Scientist: The target is an RNA polymerase sigma-70 ECF-like helix-turn-helix protein from Phascolarctobacterium, possibly one domain of it: MDDFKKRARDWLHNSTREEFYAVLHEAKVSPRQYVVCEKRFVDGLMNYQIGMEMNISDKTVERDVAAAYESVLRVLKSRIKRSPLGARLCVVRPKGLFFMR
The starting binder is a nanobody, numbered straight along the chain: QVQLVESGGGLAQAGGSLRLSCAASGRTLSSYTMAWFRQPPGKEREFVAAGNPNSGSTYYADSVKGRFTISRDNAKNTVYLQMNSLKPEDTAVYYCAASDQVKVRSEKYYDYWGQGTQVTVSS

Folding the sequences together gives this model.
């Protein structure tokens, strides 16, 4: 279980912006979870900062992140089962040269 | 291949305003996170502002929040930084940058950079 959560977290931190939003949309996270994920992974805020901005407790943020991880895990597993190429979509994309063409 | 060119820098007095522009060529900016960074004299380059093309969300360094506004005009393939209530501490070379990565606040996430434009704020 922890290994899969770590993979989802690492994927979210290192995804392209396009794939990040595509996965969150497919995962059908709640509106609050969506905002929490943007603050966490796009803006890079810590849980206490997110709680301050949204006027919710740190524990509520923690719960939303955990629920989002579970939803994202389901989507990533589903993409792997549908296509062998889906496994490559879960690999951290190297920053830089390979996309300049 | 994205080419970014900043303009609009110059000399301003404290309390004044400037508007920076960053024109892109080679590719459209509609799918990129666009950001402004600045390098004050003798200091490391630091994040100023970014705009998310998907959600329209904007992100600001605490030091500029409420005073600076990032915006974009996709038709002109241009991003702007409106700088109001300028302070001498805002003196820096300002850089425009672009990324397709999810994170926005660190310069290491940006693959395309402009040459910079000097902003000097006198007291």
């Amino acid at each position: 279980m922890d290994d899969f959560k770590k993979r989802a977290r690492d994927w979210l931190h290192n995804s392209t912006r396009e794939e990040f939003y595509a996965v969150l949309h497919e995962a059908k996270v709640s509106p609050r979870q969506y905002v929490v994920c943007e603050k966490r992974f796009v803006d890079g805020l810590m849980n206490y900062q997110i709680g301050m901005e949204m006027n919710i407790s740190d524990k509520t943020v923690e719960r939303d992140v955990a629920a989002a991880y579970e939803s994202v895990l389901r989507v990533l597993k589903s993409r792997i089962k549908r296509s062998p190429l889906g496994a490559r979509l879960c690999v951290v994309r190297p920053k830089g040269l390979f996309f300049m063409r | 291949q994205v080419q970014l060119v900043e303009s609009g820098g110059g000399l301003a007095q404290a309390g004044g305003s400037l508007r920076l522009s960053c024109a892109a060529s080679g590719r459209t900016l509609s799918s990129y996170t666009m950001a402004w960074f600045r390098q004050p004299p003798g200091k490391e380059r630091e994040f100023v502002a970014a705009g998310n093309p998907n959600s329209g969300s904007t992100y600001y360094a605490d030091s500029v929040k409420g005073r600076f506004t990032i915006s974009r005009d996709n038709a002109k393939n241009t991003v702007y930084l409106q700088m109001n209530s300028l302070k001498p501490e805002d003196t820096a070379v300002y850089y425009c940058a672009a990324s397709d990565q999810v994170k926005v606040r660190s310069e290491k996430y940006y693959d395309y950079w402009g040459q910079g434009t000097q902003v000097t704020v006198s007291s």
Where does it sit?

Colleague: On a patch built from two stretches of the target. One runs from L12 to Y21, with R17 at its centre; the other holds E38, F41, V42 and D43. So the surface mixes a positive charge, negative charges and greasy side chains. In the binder, CDR1 reaches target R17 through S31 and T33. CDR2 puts N52, P53 and N54 over target R17 and Y21, with S55 on target E38 and Y59 against target V42 and D43. CDR3 covers the rest: D100 on target R17, V102 and V104 on the greasy part, K103 on target H13, R105 on target D43.

Scientist: How far can I trust what follows?

Colleague: As prediction only. The structures are modelled, and each verdict on binding is computed from the modelled interface; nothing here is measured.

Scientist: Start with S31->N in CDR1. What does this mutant do?

Colleague: It is expected to make almost no difference, so the starting design stays the current lead. S31 holds target R17 through its backbone, and N31 does the same. That probably explains the tolerance: the side chain isn't what makes the bond.

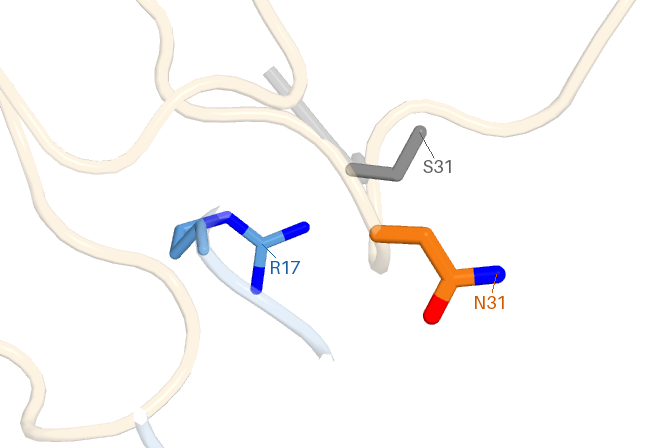
S31->N in close-up, with the old side chain in gray, the new one in orange and target R17 in blue. Only one of the repeated predictions is pictured each time, with dashes for its possible hydrogen bonds; the text follows the consensus of the predictions, so the two can differ.

Scientist: In CDR2, what about N52->L?

Colleague: That swap is predicted to diminish binding severely, and the lead is unchanged. N52 hydrogen-bonds to target Y21 and rests against it. With L52 the model finds no reliable way to dock the two proteins. Leucine's side chain can't hydrogen-bond, which is a likely part of the problem.

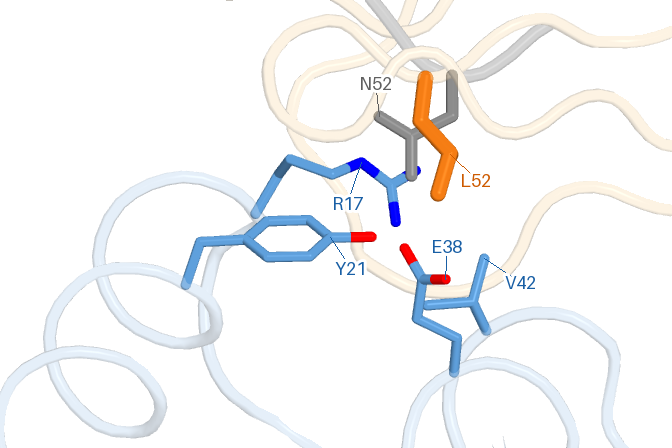
N52->L in close-up, with target R17, Y21, E38 and V42.

Scientist: Next is D100->S in CDR3, beside target R17.

Colleague: This mutant is predicted to boost binding, and it becomes the current lead. The contacts don't say why. Residue 100 pairs with target R17 backbone to backbone before and after, and R105 even loses a hydrogen bond to the backbone of target D43, though its salt bridge there remains. Losing a negative charge near an arginine isn't an obvious gain, so I'd leave the cause open.

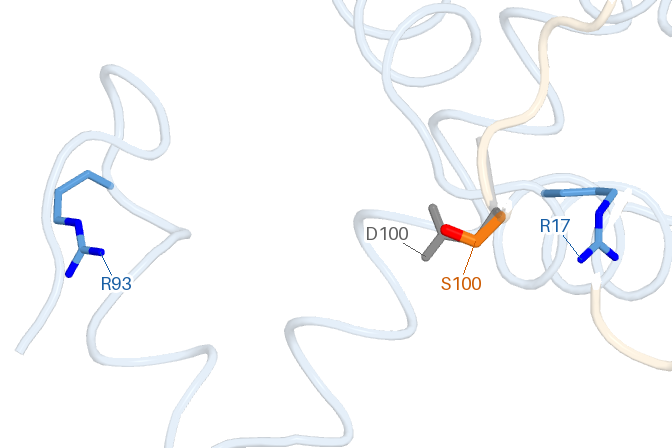
D100->S in close-up, with target R17 and R93.

Scientist: Back to CDR1, now on top of S100: S31->T?

Colleague: Little change is expected, and the lead stays put. T31 keeps the backbone hydrogen bond to target R17. Nearby, T33 loses its own hydrogen bond to that arginine, yet the prediction hardly moves. As with asparagine, the side chain at 31 seems to matter little.

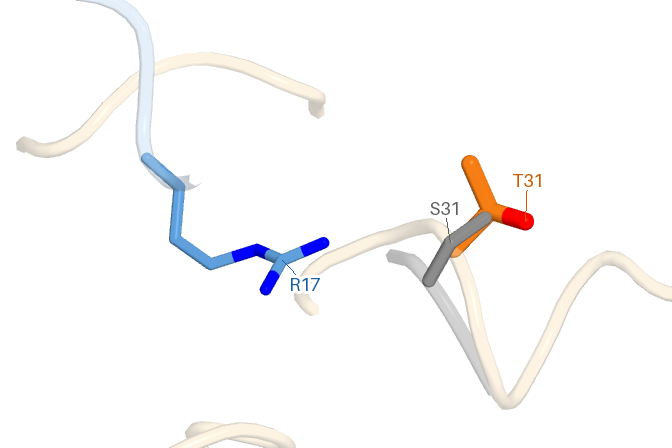
S31->T in close-up, with the old binder laid onto the new pose and target R17 shown.

Scientist: And R105->Y, at the CDR3 residue facing target D43?

Colleague: It is expected to hurt badly, so R105 stays in the lead. In the lead, R105 forms a salt bridge with target D43. Tyrosine is large and can hydrogen-bond, but it carries no positive charge to offer that aspartate, and the modelled complex loses its definite arrangement.

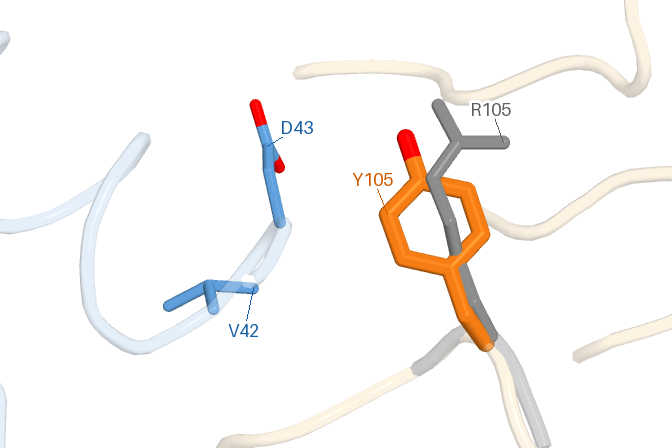
R105->Y in close-up, with target V42 and D43.

Scientist: L29->I is a small change in CDR1. Does it register?

Colleague: It does: the swap is predicted to boost binding, and I29 joins S100 in the current lead. Neither leucine nor isoleucine makes a steady contact with the target, so the interface offers no explanation. An indirect effect through the loop is possible, but nothing here shows one.

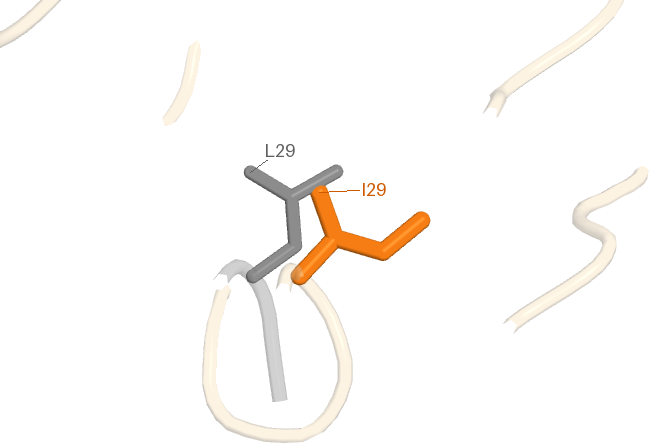
L29->I in close-up, with no target residue close enough to be drawn.

Scientist: T33->D would put a negative charge near target R17. What happens?

Colleague: Binding is predicted to diminish sharply, and the lead keeps T33. Threonine hydrogen-bonds to target R17; with D33 the model can't settle on a dependable interface. Opposite charges should attract, so simple charge matching would have suggested otherwise. The contacts don't resolve that.

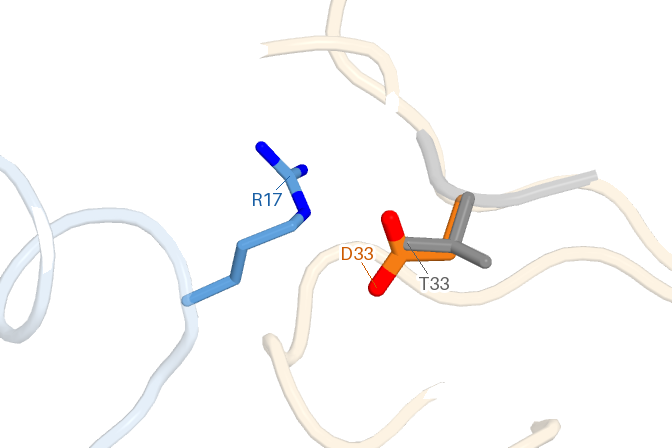
T33->D in close-up, laid onto the earlier design's pose, with target R17.

Scientist: In CDR3, try K103->S.

Colleague: A large loss is predicted, and K103 remains in the lead. The lysine lies along target H13 and hydrogen-bonds to it. Serine is far shorter and probably can't reach that histidine; no trustworthy docking emerges.

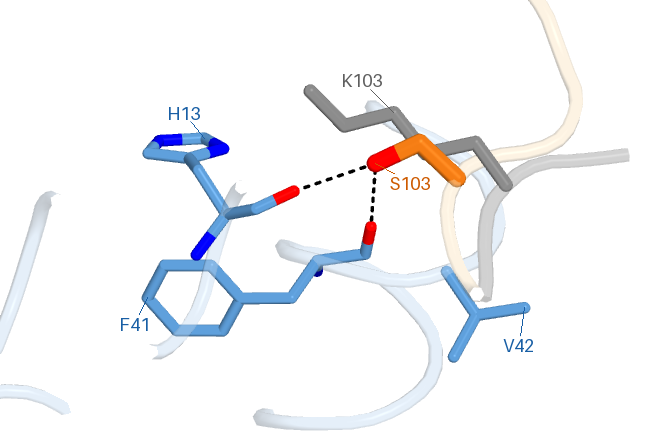
K103->S in close-up, with target H13, F41 and V42.

Scientist: V104->I keeps the residue greasy. Does the extra bulk matter?

Colleague: Not noticeably: the mutant is expected to bind about as well, so the lead stays as it is. V104 pairs with target V42 backbone to backbone. I104 loses that pairing in the model but lies against the same valine. Greasy contact may offset the lost bond.

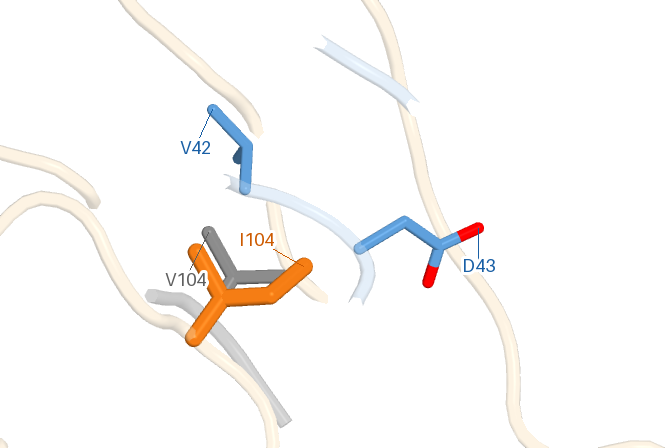
V104->I in close-up, with target V42 and D43.

Scientist: What of N54->V in CDR2?

Colleague: It is expected to hurt a great deal, and the lead holds on to N54. The asparagine hydrogen-bonds to target R17 and sits against target Y21. V54 still touches both residues, but its side chain can't hydrogen-bond. The binder also shifts: S100 swaps its backbone pairing with target R17 for a different backbone hydrogen bond, and V102 moves against that arginine. Touching the same residues evidently isn't enough in this model.

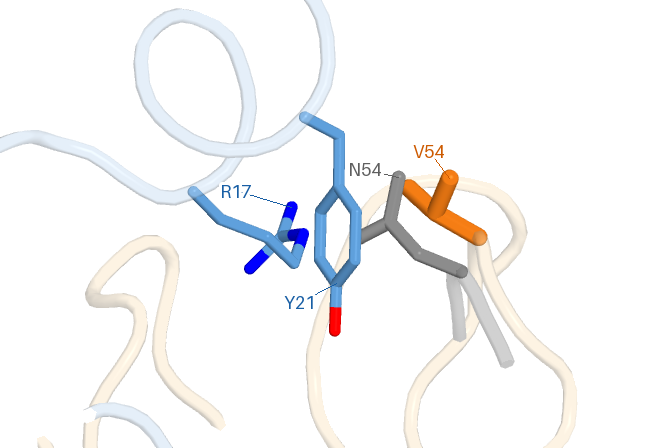
N54->V in close-up, with target R17 and Y21.

Scientist: Position 105 again, with a smaller polar residue: R105->N?

Colleague: This one is also predicted to diminish binding heavily, leaving the lead alone. N105 is polar but neutral, so the salt bridge to target D43 can't form, and the model gives no firm interface. Tyrosine and asparagine differ in size and shape but share the missing positive charge, the likeliest common cause.

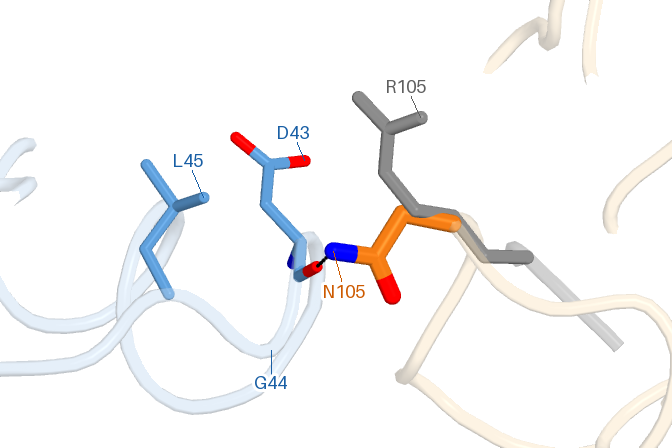
R105->N in close-up, with target D43, G44 and L45.

Scientist: Y32->W, in CDR1?

Colleague: The swap is expected to hurt, though less drastically, and Y32 stays in the lead. Both side chains only graze target R17, so the contacts say little about the drop. Tryptophan keeps an aromatic ring but is bulkier and lacks tyrosine's hydroxyl.

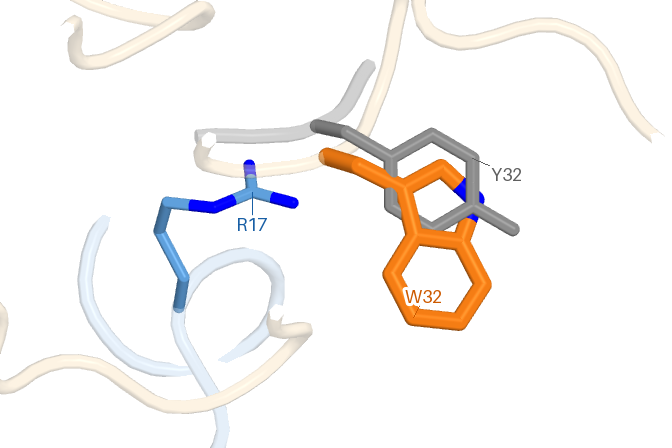
Y32->W in close-up, with target R17.

Scientist: Does N52->L look any different on the improved background?

Colleague: No, it is again predicted to cost a great deal, and the lead is unchanged. N52 now hydrogen-bonds to target E38 as well as Y21, so there is more polar contact to lose. L52 can't replace it, and once more the model reaches no convincing complex.

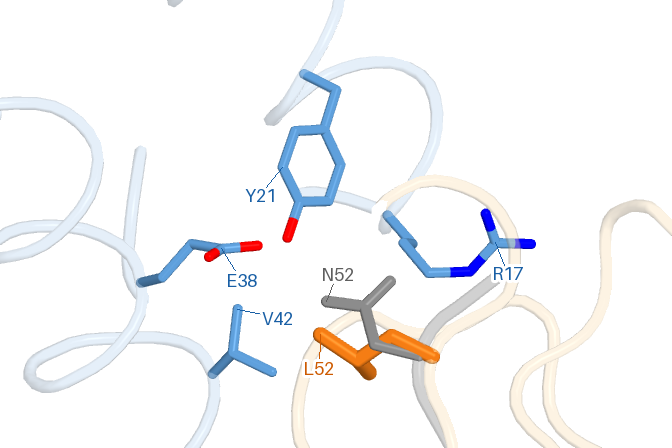
N52->L in close-up, laid onto the earlier design's pose, with target R17, Y21, E38 and V42.

Scientist: And N54->L, a longer greasy side chain than valine?

Colleague: A steep loss is expected here too, so N54 remains. L54 keeps its contact with target Y21 but gives up the hydrogen bond to target R17. New contacts appear around it: S55 against target Y21, S57 bonded to target E38, V102 against target R17. They don't rescue the prediction. Valine and leucine both lack asparagine's polar group, which fits both results.

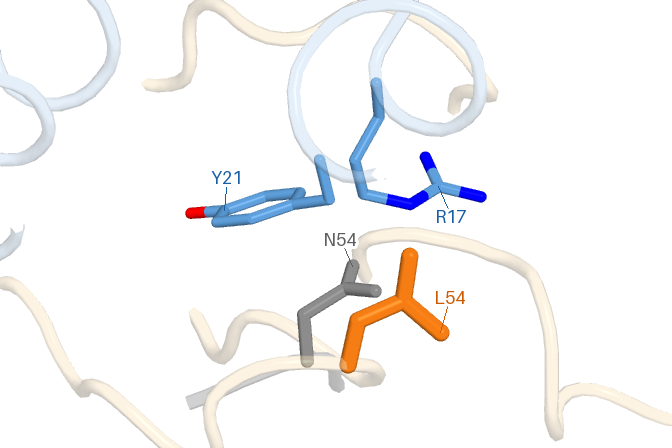
N54->L in close-up, with target R17 and Y21.

Scientist: Y32->S keeps a hydroxyl but drops the ring. Better or worse?

Colleague: Worse: binding is predicted to diminish, and the lead keeps its tyrosine. S32, like Y32, makes only a marginal contact with target R17. Tryptophan lacks the hydroxyl and serine lacks the ring, so tyrosine may be useful for having both, but the contacts don't prove it.

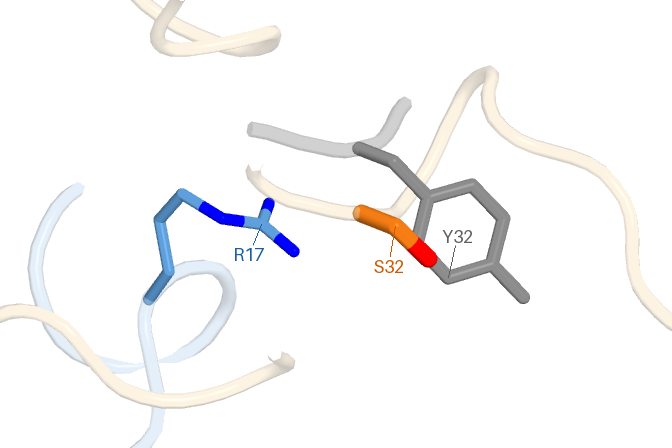
Y32->S in close-up, with target R17.

Scientist: Q101->H, at the CDR3 residue next to S100?

Colleague: It is predicted to boost binding, and H101 enters the current lead. Q101 just brushes target R17, while H101 lies lightly along the target from H13 to R17. Around it, V102 gains a backbone pairing with target S15 and packs there, and R105 regains its hydrogen bond to the backbone of target D43. The gain probably comes from this closer fit of the loop as much as from the histidine itself.

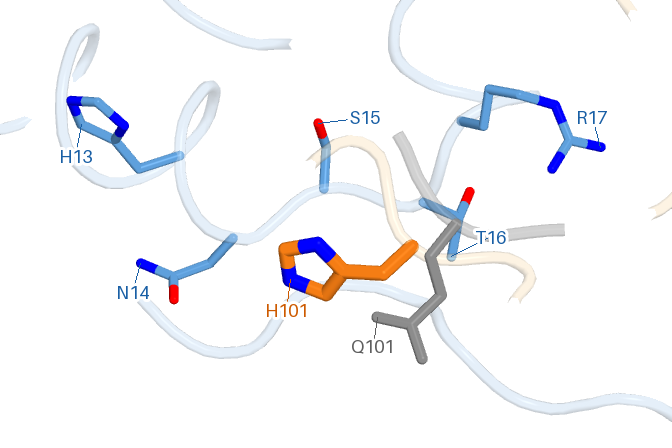
Q101->H in close-up, with target H13, N14, S15, T16 and R17.

Scientist: K103->Q is a gentler change than serine. Is it tolerated?

Colleague: It is expected to hurt, though not as badly as serine did, and K103 stays. Q103 leaves target H13 and only skims target F41 and V42. Both replacements are shorter than lysine and uncharged, so reach, charge or both could be at work.

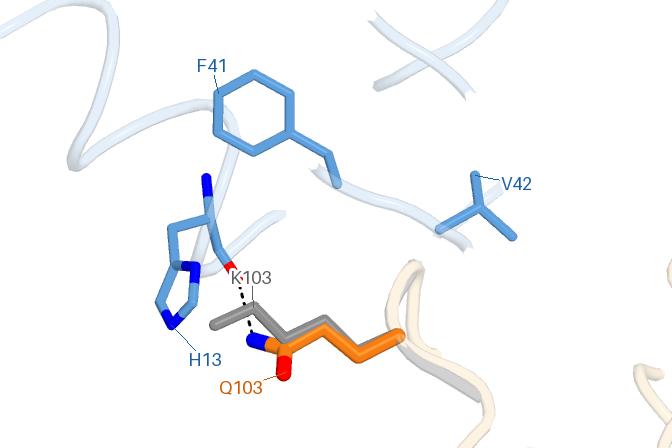
K103->Q in close-up, with target H13, F41 and V42.

Scientist: Finally, S100->D, which restores the original residue beside H101.

Colleague: The mutant is predicted to diminish binding, so the lead keeps S100. The backbone pairing with target R17 survives, and H101 even gains contact with target N14. The contacts leave the drop unexplained, but it agrees with the gain from the opposite swap.

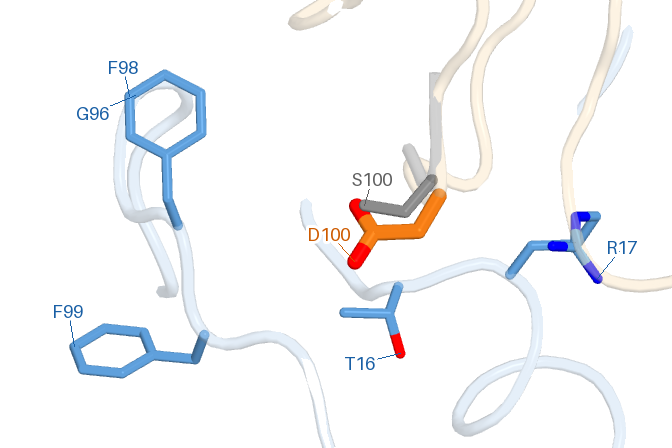
S100->D in close-up, with target T16, R17, G96, F98 and F99.

Scientist: What is the best design, then?

Colleague: The nanobody carrying L29->I, D100->S and Q101->H, expected to bind far better than the starting one: QVQLVESGGGLAQAGGSLRLSCAASGRTISSYTMAWFRQPPGKEREFVAAGNPNSGSTYYADSVKGRFTISRDNAKNTVYLQMNSLKPEDTAVYYCAASSHVKVRSEKYYDYWGQGTQVTVSS

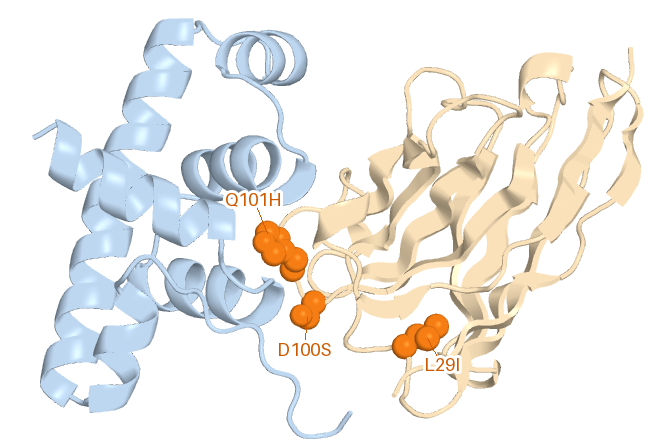
The whole final complex, with the target in pale blue, the binder in pale orange and the side chains that differ from the start as orange spheres.

Scientist: What does this target want from a binder?

Colleague: The predictions favor polar side chains in CDR2 over target R17 and Y21: asparagine at both 52 and 54, not greasy replacements. At 105 they favor a positive charge for target D43. At 103 they favor lysine, long enough to reach target H13. Position 104 suits a greasy residue against target V42; valine and isoleucine come out alike.

In CDR1, S31 works through its backbone, so small polar swaps are tolerated. T33 is best not made acidic, and Y32 is best left as tyrosine, though the reasons are unclear.

At 100, serine is favored over aspartate in both backgrounds tried, without a visible cause. Histidine at 101 is favored alongside a closer CDR3 fit. I29 helps in the prediction without touching the target, a reminder that a contact list doesn't capture everything.